Side-chain swaps in a nanobody against a Gordonia protein

The target is the TY-Chap C-terminal domain-containing protein from Gordonia.

Target sequence: MPSRIAALGNHDAATLTGYLEVCDDQWEHWQSMVNTARLAGADPRSIRLYDSEAAYWSRFAEMLRVAIAEVEASNRRAGRRRTA

Starting nanobody, numbered sequentially along the chain: ELQLVESGGGLVQAGGSLTVSCAASGFTLSDYQMHWSRQAPGKERELVATIARRRGTEYADTVKGRFTISRDNAKNTLYLQMNSLKPEDTAMYYCARTDAGPSGEIYWGQGTQVTVSG

The predicted pose of the binder on its target:
Amino acid sequence: MPSRIAALGNHDAATLTGYLEVCDDQWEHWQSMVNTARLAGADPRSIRLYDSEAAYWSRFAEMLRVAIAEVEASNRRAGRRRTA
Amino acid sequence: ELQLVESGGGLVQAGGSLTVSCAASGFTLSDYQMHWSRQAPGKERELVATIARRRGTEYADTVKGRFTISRDNAKNTLYLQMNSLKPEDTAMYYCARTDAGPSGEIYWGQGTQVTVSG
Repeated sequence: MPSRIAALGNHDAATLTGYLEVCDDQWEHWQSMVNTARLAGADPRSIRLYDSEAAYWSRFAEMLRVAIAEVEASNRRAGRRRTA
Repeated sequence: ELQLVESGGGLVQAGGSLTVSCAASGFTLSDYQMHWSRQAPGKERELVATIARRRGTEYADTVKGRFTISRDNAKNTLYLQMNSLKPEDTAMYYCARTDAGPSGEIYWGQGTQVTVSG
């Protein structure tokens, strides 16, 4: 969501990258739960719940990637103006 | 042309060790979450170990501390090192590739038999 991405833009790229690593770890965890449940023959309702958790972290990771790109673009603009 | 071929099964005494292998062809093993499952006589297939695409392994409680899942990307091969084997570890061992998502494909190998005597 654009407004959530704009709110993330008040953090530096290193901080956002740290958040992205957490999101990627969470996505991998929930994806593992999906596949473990599928291989165990678990109730489809549980599988769908685990998948929705994975999807949440995937969407947040995408928002962070966009925010990091915006911060890095802003830094490049500021760096160009510092040349004297 | 996708294949998963297990090997290395056999007869081993209780307390012994054994490594089973799963040679993958038709895909790059490190791009997928990979698993070992087993099916003992008269029982349902049971997930034993999982190795994630990026990092991390998970194990069934019954094998935690005794079994290690790993992979060799150069050989495109998945491994299960089994230590401190017990008669209840006797089973057909299968490797599996899962695609992402709740409806992703599951690809199984043919299995390799591990029999623990004693």

All structures and effects on binding described here are computational predictions, not measurements.

The first variant changes the nanobody's His35 to Gly in CDR1 and Arg54 to Tyr in CDR2. His35 rests against the target's Leu39, and Arg54 forms a salt bridge with its Asp24. Compared with the starting design, which serves as the reference, the pair is predicted to be harmful. No reliable bound arrangement emerges. Losing either the histidine ring or the charge pair could be responsible.

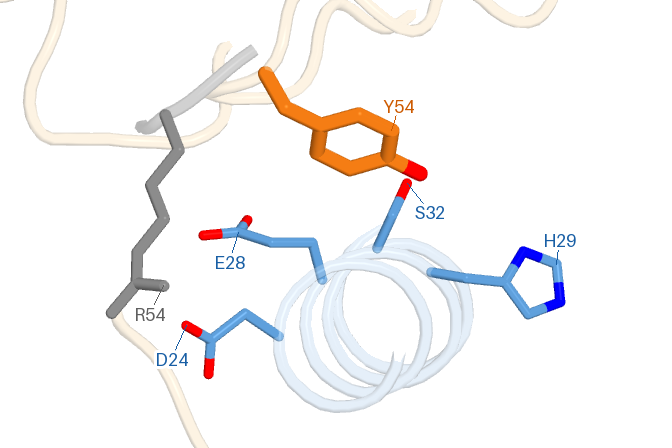
Arg54 to Tyr near target Asp24, Glu28, His29 and Ser32, with the old side chain in gray, the new one in orange and target residues in blue. Here and below, any dashes link polar atoms that lie close in one sampled model; only those that persist from model to model count as bonds in the text.

Working again from the start, Gln33 to Thr is combined with Ala52 to Arg. Gln33 hydrogen bonds to the target's Ser32 and Asn35, while Ala52 lies against its Glu28. This variant is predicted to be harmful, and its position on the target is uncertain. Threonine may be too short to keep the glutamine's bonds, or arginine too bulky for the alanine's space.

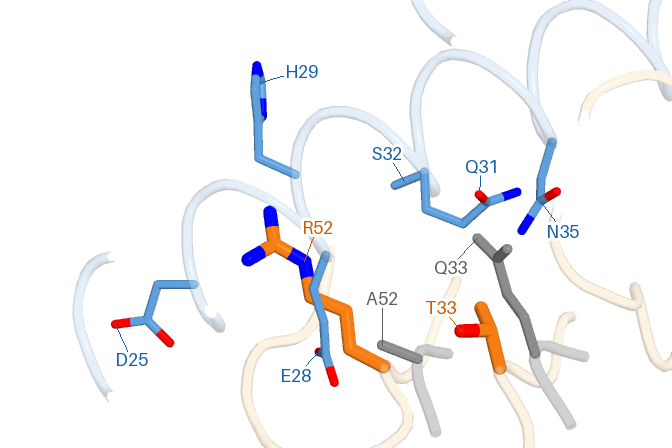
Gln33 to Thr and Ala52 to Arg, with target residues including Glu28, Ser32 and Asn35.

In CDR3, Gly104 to Phe alters a residue whose backbone hydrogen bonds to the target's Arg38. The prediction is that the swap is harmful. The complex cannot be modelled with confidence, but a backbone bond depends on the shape of the loop, and a large ring may prevent a shape that glycine allows.

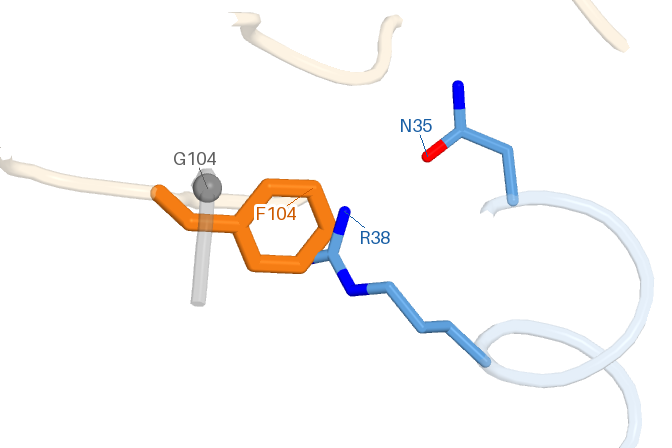
Gly104 to Phe, laid onto the reference pose beside target Asn35 and Arg38.

Gly101 to Lys falls in the same loop, where the glycine backbone bonds to the target's Gln31 and Arg38. It is predicted to be harmful, leaving the nanobody without a well-defined placement. The loop may have no room for a side chain here, and a positive charge near the target's Arg38 could add to the cost.

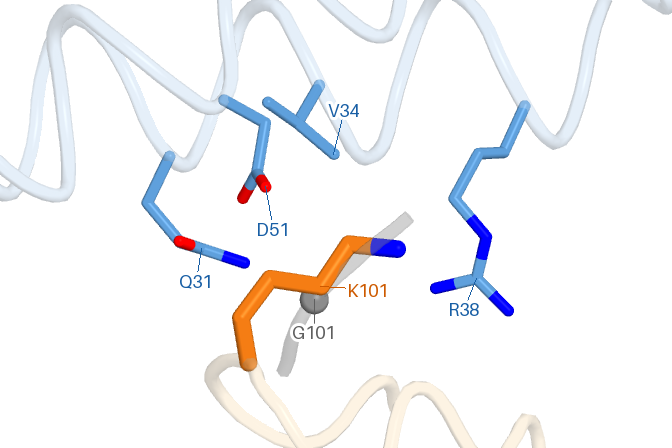
Gly101 to Lys among target Gln31, Val34, Arg38 and Asp51.

Glu105 to Gln removes the charge from a CDR3 residue that only grazes the target's Arg38. The swap is predicted to be harmless but brings no gain, so the reference stays. Glutamine makes no consistent contact with the target, which suggests that the original charge contributes little at this edge of the interface.

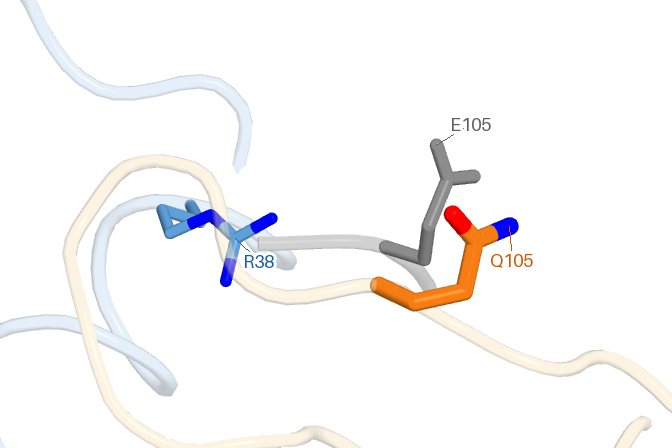
Glu105 to Gln beside target Arg38.

The next variant pairs Gly101 to Asn with Ile106 to Tyr. Gly101 supplies backbone bonds to the target's Gln31 and Arg38, and Ile106 leans on its Arg38 and Leu39. Together the swaps are predicted to be harmful, and they yield no trustworthy contacts. A need for glycine at 101 would fit both this result and the lysine variant, though the larger tyrosine may also interfere.

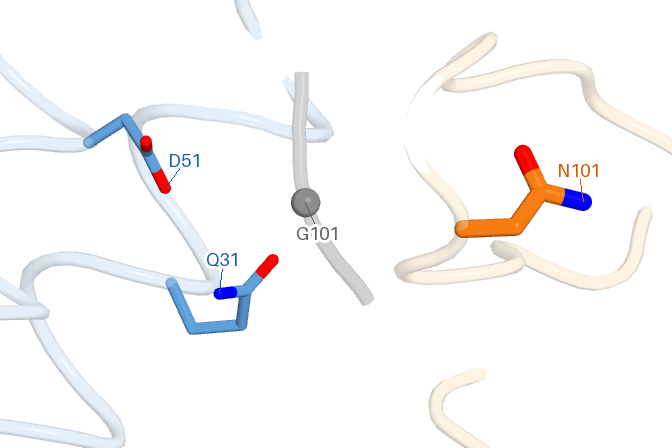
Gly101 to Asn, overlaid on the reference pose with target Gln31 and Asp51.

Gln33 to Phe puts an aromatic ring in place of the amide that hydrogen bonds to the target's Ser32 and Asn35. This is predicted to be helpful, and the variant becomes the reference. The ring lies across the target's Trp27, Glu28, Gln31, Ser32 and Asn35, and the nanobody's His35 gains contact with Asn35 too. Even polar helix residues expose carbon atoms, and covering these next to a tryptophan probably repays the lost hydrogen bonds.

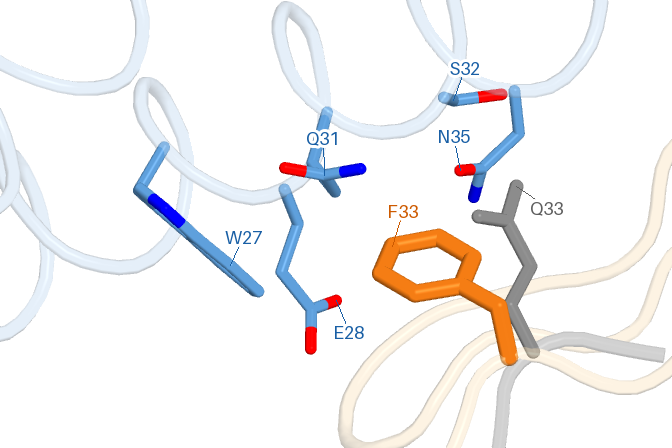
Gln33 to Phe with target Trp27, Glu28, Gln31, Ser32 and Asn35.

On that background come Arg53 to Lys and Pro102 to Gly. Arg53 now lies against the target's Trp27 and forms a salt bridge with its Glu28. Pro102 touches the target's Asp51 and bonds through its backbone to Arg38. The combination is predicted to be helpful, and both swaps enter the reference. Lys53 only brushes Glu28, whereas Gly102 keeps the backbone bond to Arg38 and adds another to Asp51. Unlike proline, glycine has a backbone NH to offer an acid, a plausible source of the gain, although this pair alone cannot establish that. Nearby, close contact with the target's Asn35 passes from the nanobody's Phe33 to its Thr98.

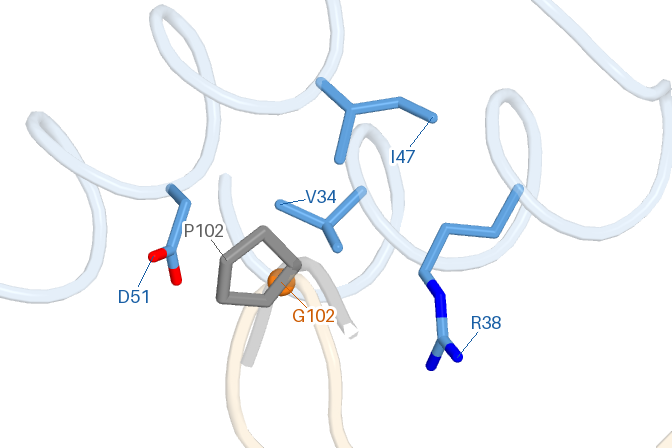
Pro102 to Gly with target Val34, Arg38, Ile47 and Asp51.

Phe33 to Arg is then joined by Arg55 to Asn. In the reference, Phe33 covers the target's Trp27, Glu28, Gln31 and Ser32, and the backbone of Arg55 bonds to its Glu28. The variant is predicted to be very harmful, with no dependable binding geometry. It gives up both the aromatic ring and a positive charge near an acidic stretch of the target, and either loss might matter.

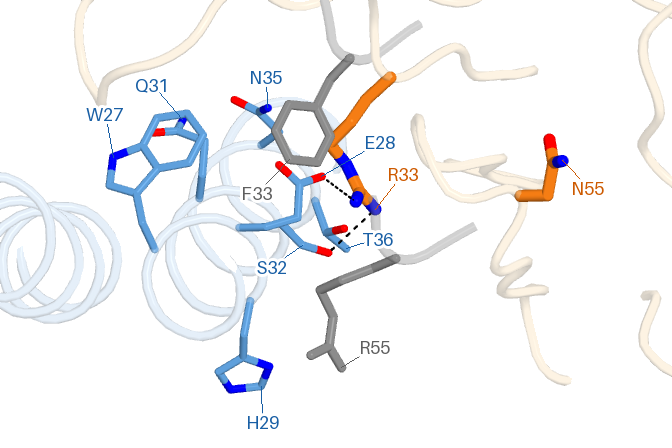
Phe33 to Arg and Arg55 to Asn, with target residues including Trp27, Glu28, Gln31 and Ser32.

Gly102 to Pro restores the starting residue while keeping Lys53, replacing a glycine whose backbone bonds to the target's Arg38 and Asp51. The reversal is predicted to be harmful. Proline retains the bond to Arg38 but merely rests against Asp51. Because this variant isolates position 102, it supports a benefit from glycine itself, probably through the hydrogen bond that proline cannot donate.

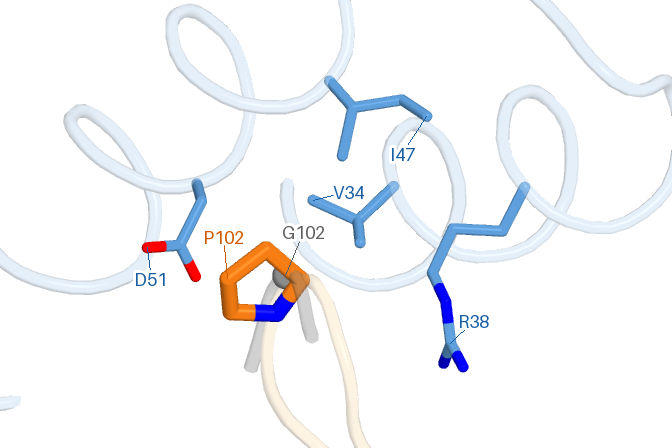
Gly102 to Pro with target Val34, Arg38, Ile47 and Asp51.

One residue earlier, Gly101 to Thr adds a branched side chain where the backbone now bonds to the target's Gln31. A strongly harmful effect is predicted, and the nanobody finds no convincing fit. Variants with lysine, asparagine and threonine here have all fared worse despite their different chemistry, which points to a need for glycine's small size or backbone freedom.

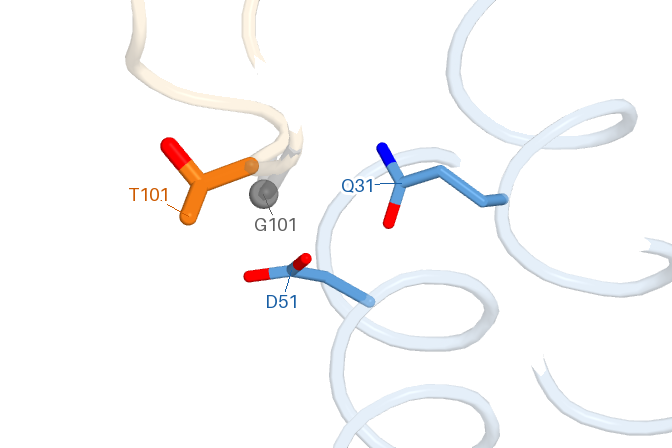
Gly101 to Thr near target Gln31 and Asp51.

Another variant carries Arg54 to Gly and Asp99 to Ser. Arg54 lies along the target's Asp24 and Glu28, forms a salt bridge with Asp25 and bonds to Glu28 through its backbone. Asp99 has only glancing contact with the target's Gln31 and Asn35. These swaps are predicted to be very harmful. Gly54 keeps just the backbone bond, and Ser99 remains peripheral. New contacts from the nanobody's Phe33 to Asn35 and from its Ala52 to Glu28 do not compensate. Removing a long, positive side chain from the acidic patch is the likelier cause, though it is not tested alone.

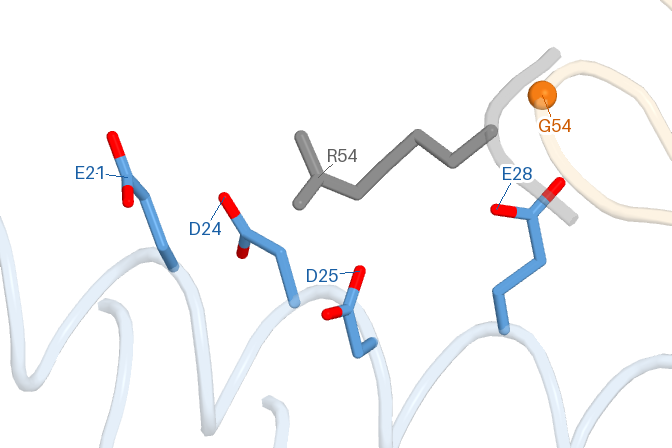
Arg54 to Gly facing target Glu21, Asp24, Asp25 and Glu28.

Arg54 to Asn with Ile106 to Trp changes the same arginine on the acidic patch, plus the isoleucine that sits against the target's Arg38 and Leu39. The result is predicted to be severely harmful, and the modelled complex is too uncertain to read. Every variant lacking Arg54 has lost ground, consistent with a role for its charge, but each has a second swap, and here tryptophan could be too large.

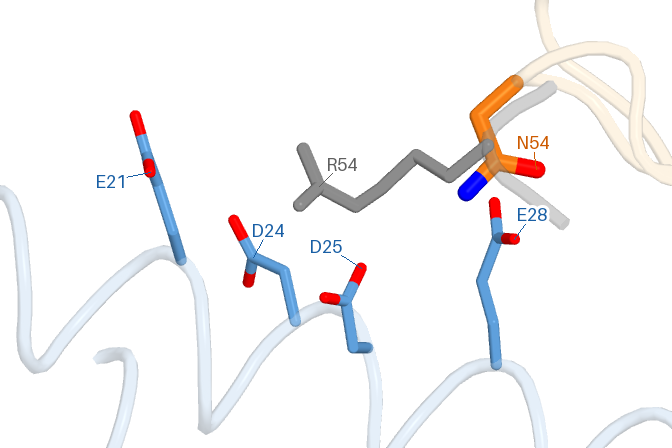
Arg54 to Asn, superimposed on the reference pose with target Glu21, Asp24, Asp25 and Glu28.

Lys53 to Ile and Asp99 to Asn each remove a charge. Lys53 scarcely reaches the target's Glu28, and Asp99 skims its Gln31 and Asn35. Predicted to be helpful, the pair is carried forward as the new reference. Ile53 settles against the target's Trp27 and makes a backbone bond to Glu28, while Asn99 stays at the margin. The nanobody's Thr98 loses contact with Leu39 of the target, and its Gly102 loses the bond to Arg38. A hydrophobic side chain meeting tryptophan is a reasonable explanation for the gain, but removing the negative charge at 99 may contribute as well.

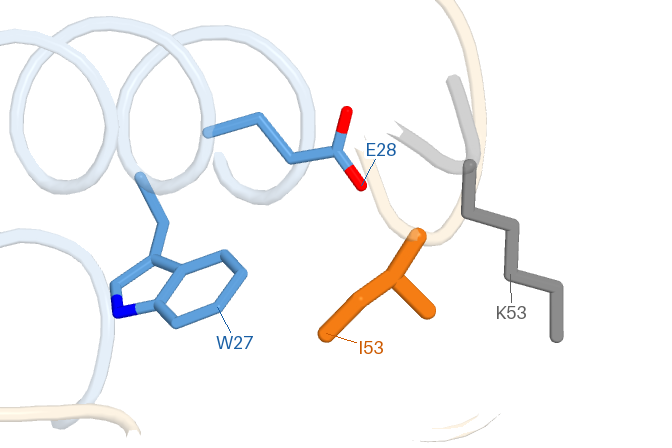
Lys53 to Ile beside target Trp27 and Glu28.

Back in CDR3, Ala100 to Gly accompanies Gly104 to Asp. Ala100 lightly touches the target's Trp27 and Gln31, and the Gly104 backbone bonds to its Arg38. This combination is predicted to be very harmful. Asp104 keeps the bond and also lies against Arg38, while Gly100 remains marginal. Elsewhere, the nanobody's Ala52 and Thr98 gain contacts, but hydrogen bonds are lost from its Glu58 to the target's Ser32 and from its Gly102 to the target's Asp51. The swaps may shift the loop enough to outweigh any benefit of placing an acid beside an arginine.

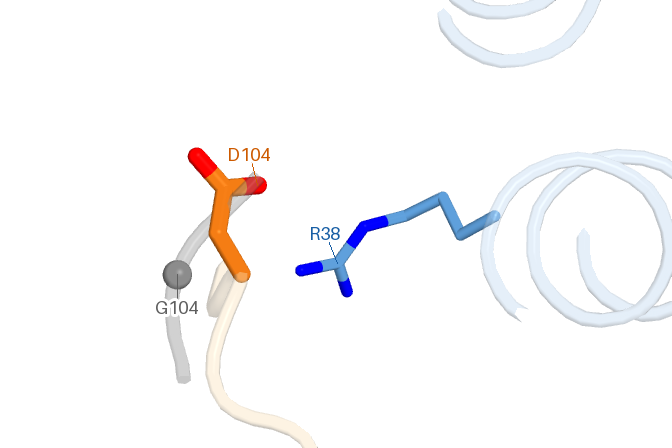
Gly104 to Asp beside target Arg38.

Ala52 to Leu comes with Ser103 to Asn. Ala52 is only just in reach of the target's Glu28, and Ser103 makes a backbone bond to its Arg38. The swaps are predicted to be harmless, leaving the design about level with the reference, and are not kept. Leu52 fits more closely against Glu28, while Asn103 retains only faint contact with Arg38. A small gain may cancel a small loss, or neither may matter much.

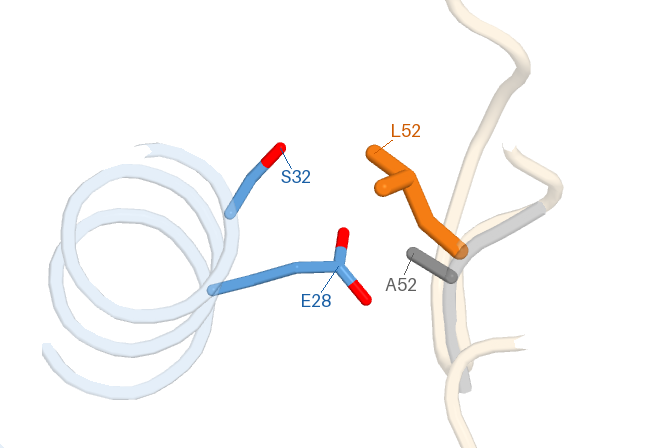
Ala52 to Leu near target Glu28 and Ser32.

Phe33 to Leu substitutes a branched hydrophobic side chain for the ring that spans the target's Trp27, Glu28, Gln31 and Ser32. On its own, this swap is predicted to be highly harmful, and no clear binding mode remains. Hydrophobicity alone therefore seems insufficient, and the broad, flat face of phenylalanine is probably what suits this part of the helix.

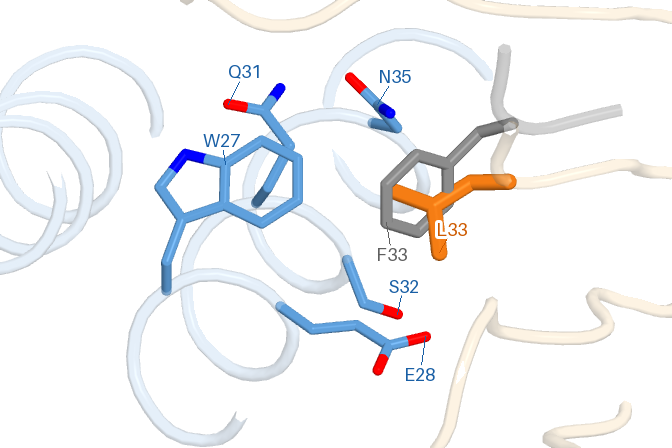
Phe33 to Leu with target Trp27, Glu28, Gln31, Ser32 and Asn35.

Ala100 to Arg is paired with Ile106 to Thr. The alanine sits at the fringe of the target's Trp27 and Gln31, and the isoleucine presses against its Arg38 and Leu39. The variant is predicted to be harmful. Arg100 now rests on Trp27, Thr106 hydrogen bonds to Arg38 while still touching Leu39, and the nanobody's Thr98 regains contact with that leucine. These contacts look reasonable and do not explain the decline.

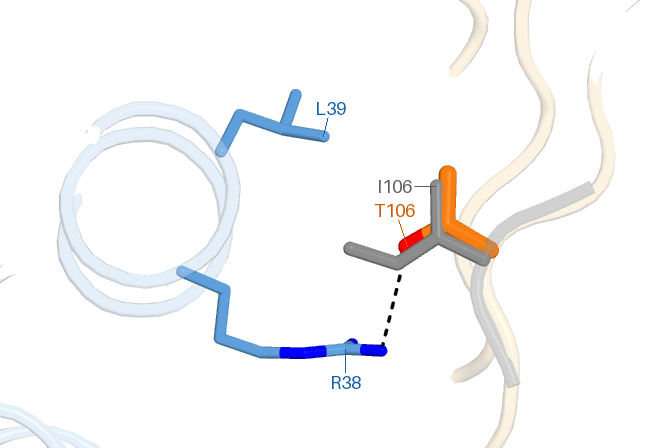
Ile106 to Thr with target Arg38 and Leu39.

The best design overall is the reference that differs from the start by Gln33 to Phe, Arg53 to Ile, Asp99 to Asn and Pro102 to Gly. It is predicted to bind far better than the starting nanobody, with moderate confidence in the modelled interface.

Final sequence: ELQLVESGGGLVQAGGSLTVSCAASGFTLSDYFMHWSRQAPGKERELVATIAIRRGTEYADTVKGRFTISRDNAKNTLYLQMNSLKPEDTAMYYCARTNAGGSGEIYWGQGTQVTVSG

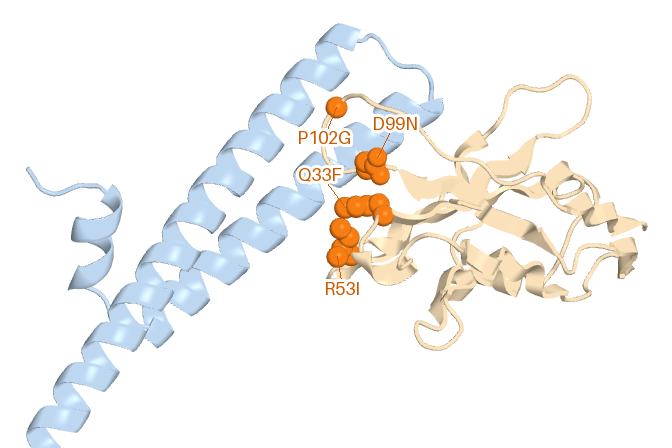
The whole final complex, with the target in pale blue, the nanobody in pale orange and the side chains that differ from the start as orange spheres.

Against this helical site, the predictions favor an aromatic ring at nanobody position 33, covering the target's Trp27, Glu28, Gln31 and Ser32. They also favor hydrophobic Ile53 against Trp27, with the caveat that it is assessed only together with Asn99. The target's acidic Asp24, Asp25 and Glu28 appear to suit long, positive side chains, supplied by the nanobody's Arg54 and Arg55. Farther along, the nanobody's His35, Leu47, Ile106 and Trp108 gather around the target's Leu39, while its Glu58 and Thr98 hydrogen bond to the target's Ser32 and Asn35, respectively.

In CDR3, the predictions favor a loop that binds through its backbone, with Gly101, Gly102, Ser103 and Gly104 reaching the target's Gln31, Asp51 and Arg38. They tolerate glutamine at nanobody position 105, and leucine at 52 together with asparagine at 103. They argue against side chains at 101 or 104, proline at 102 and loss of the ring at 33, and, on the evidence of paired swaps only, against replacing Arg54 or Ile106.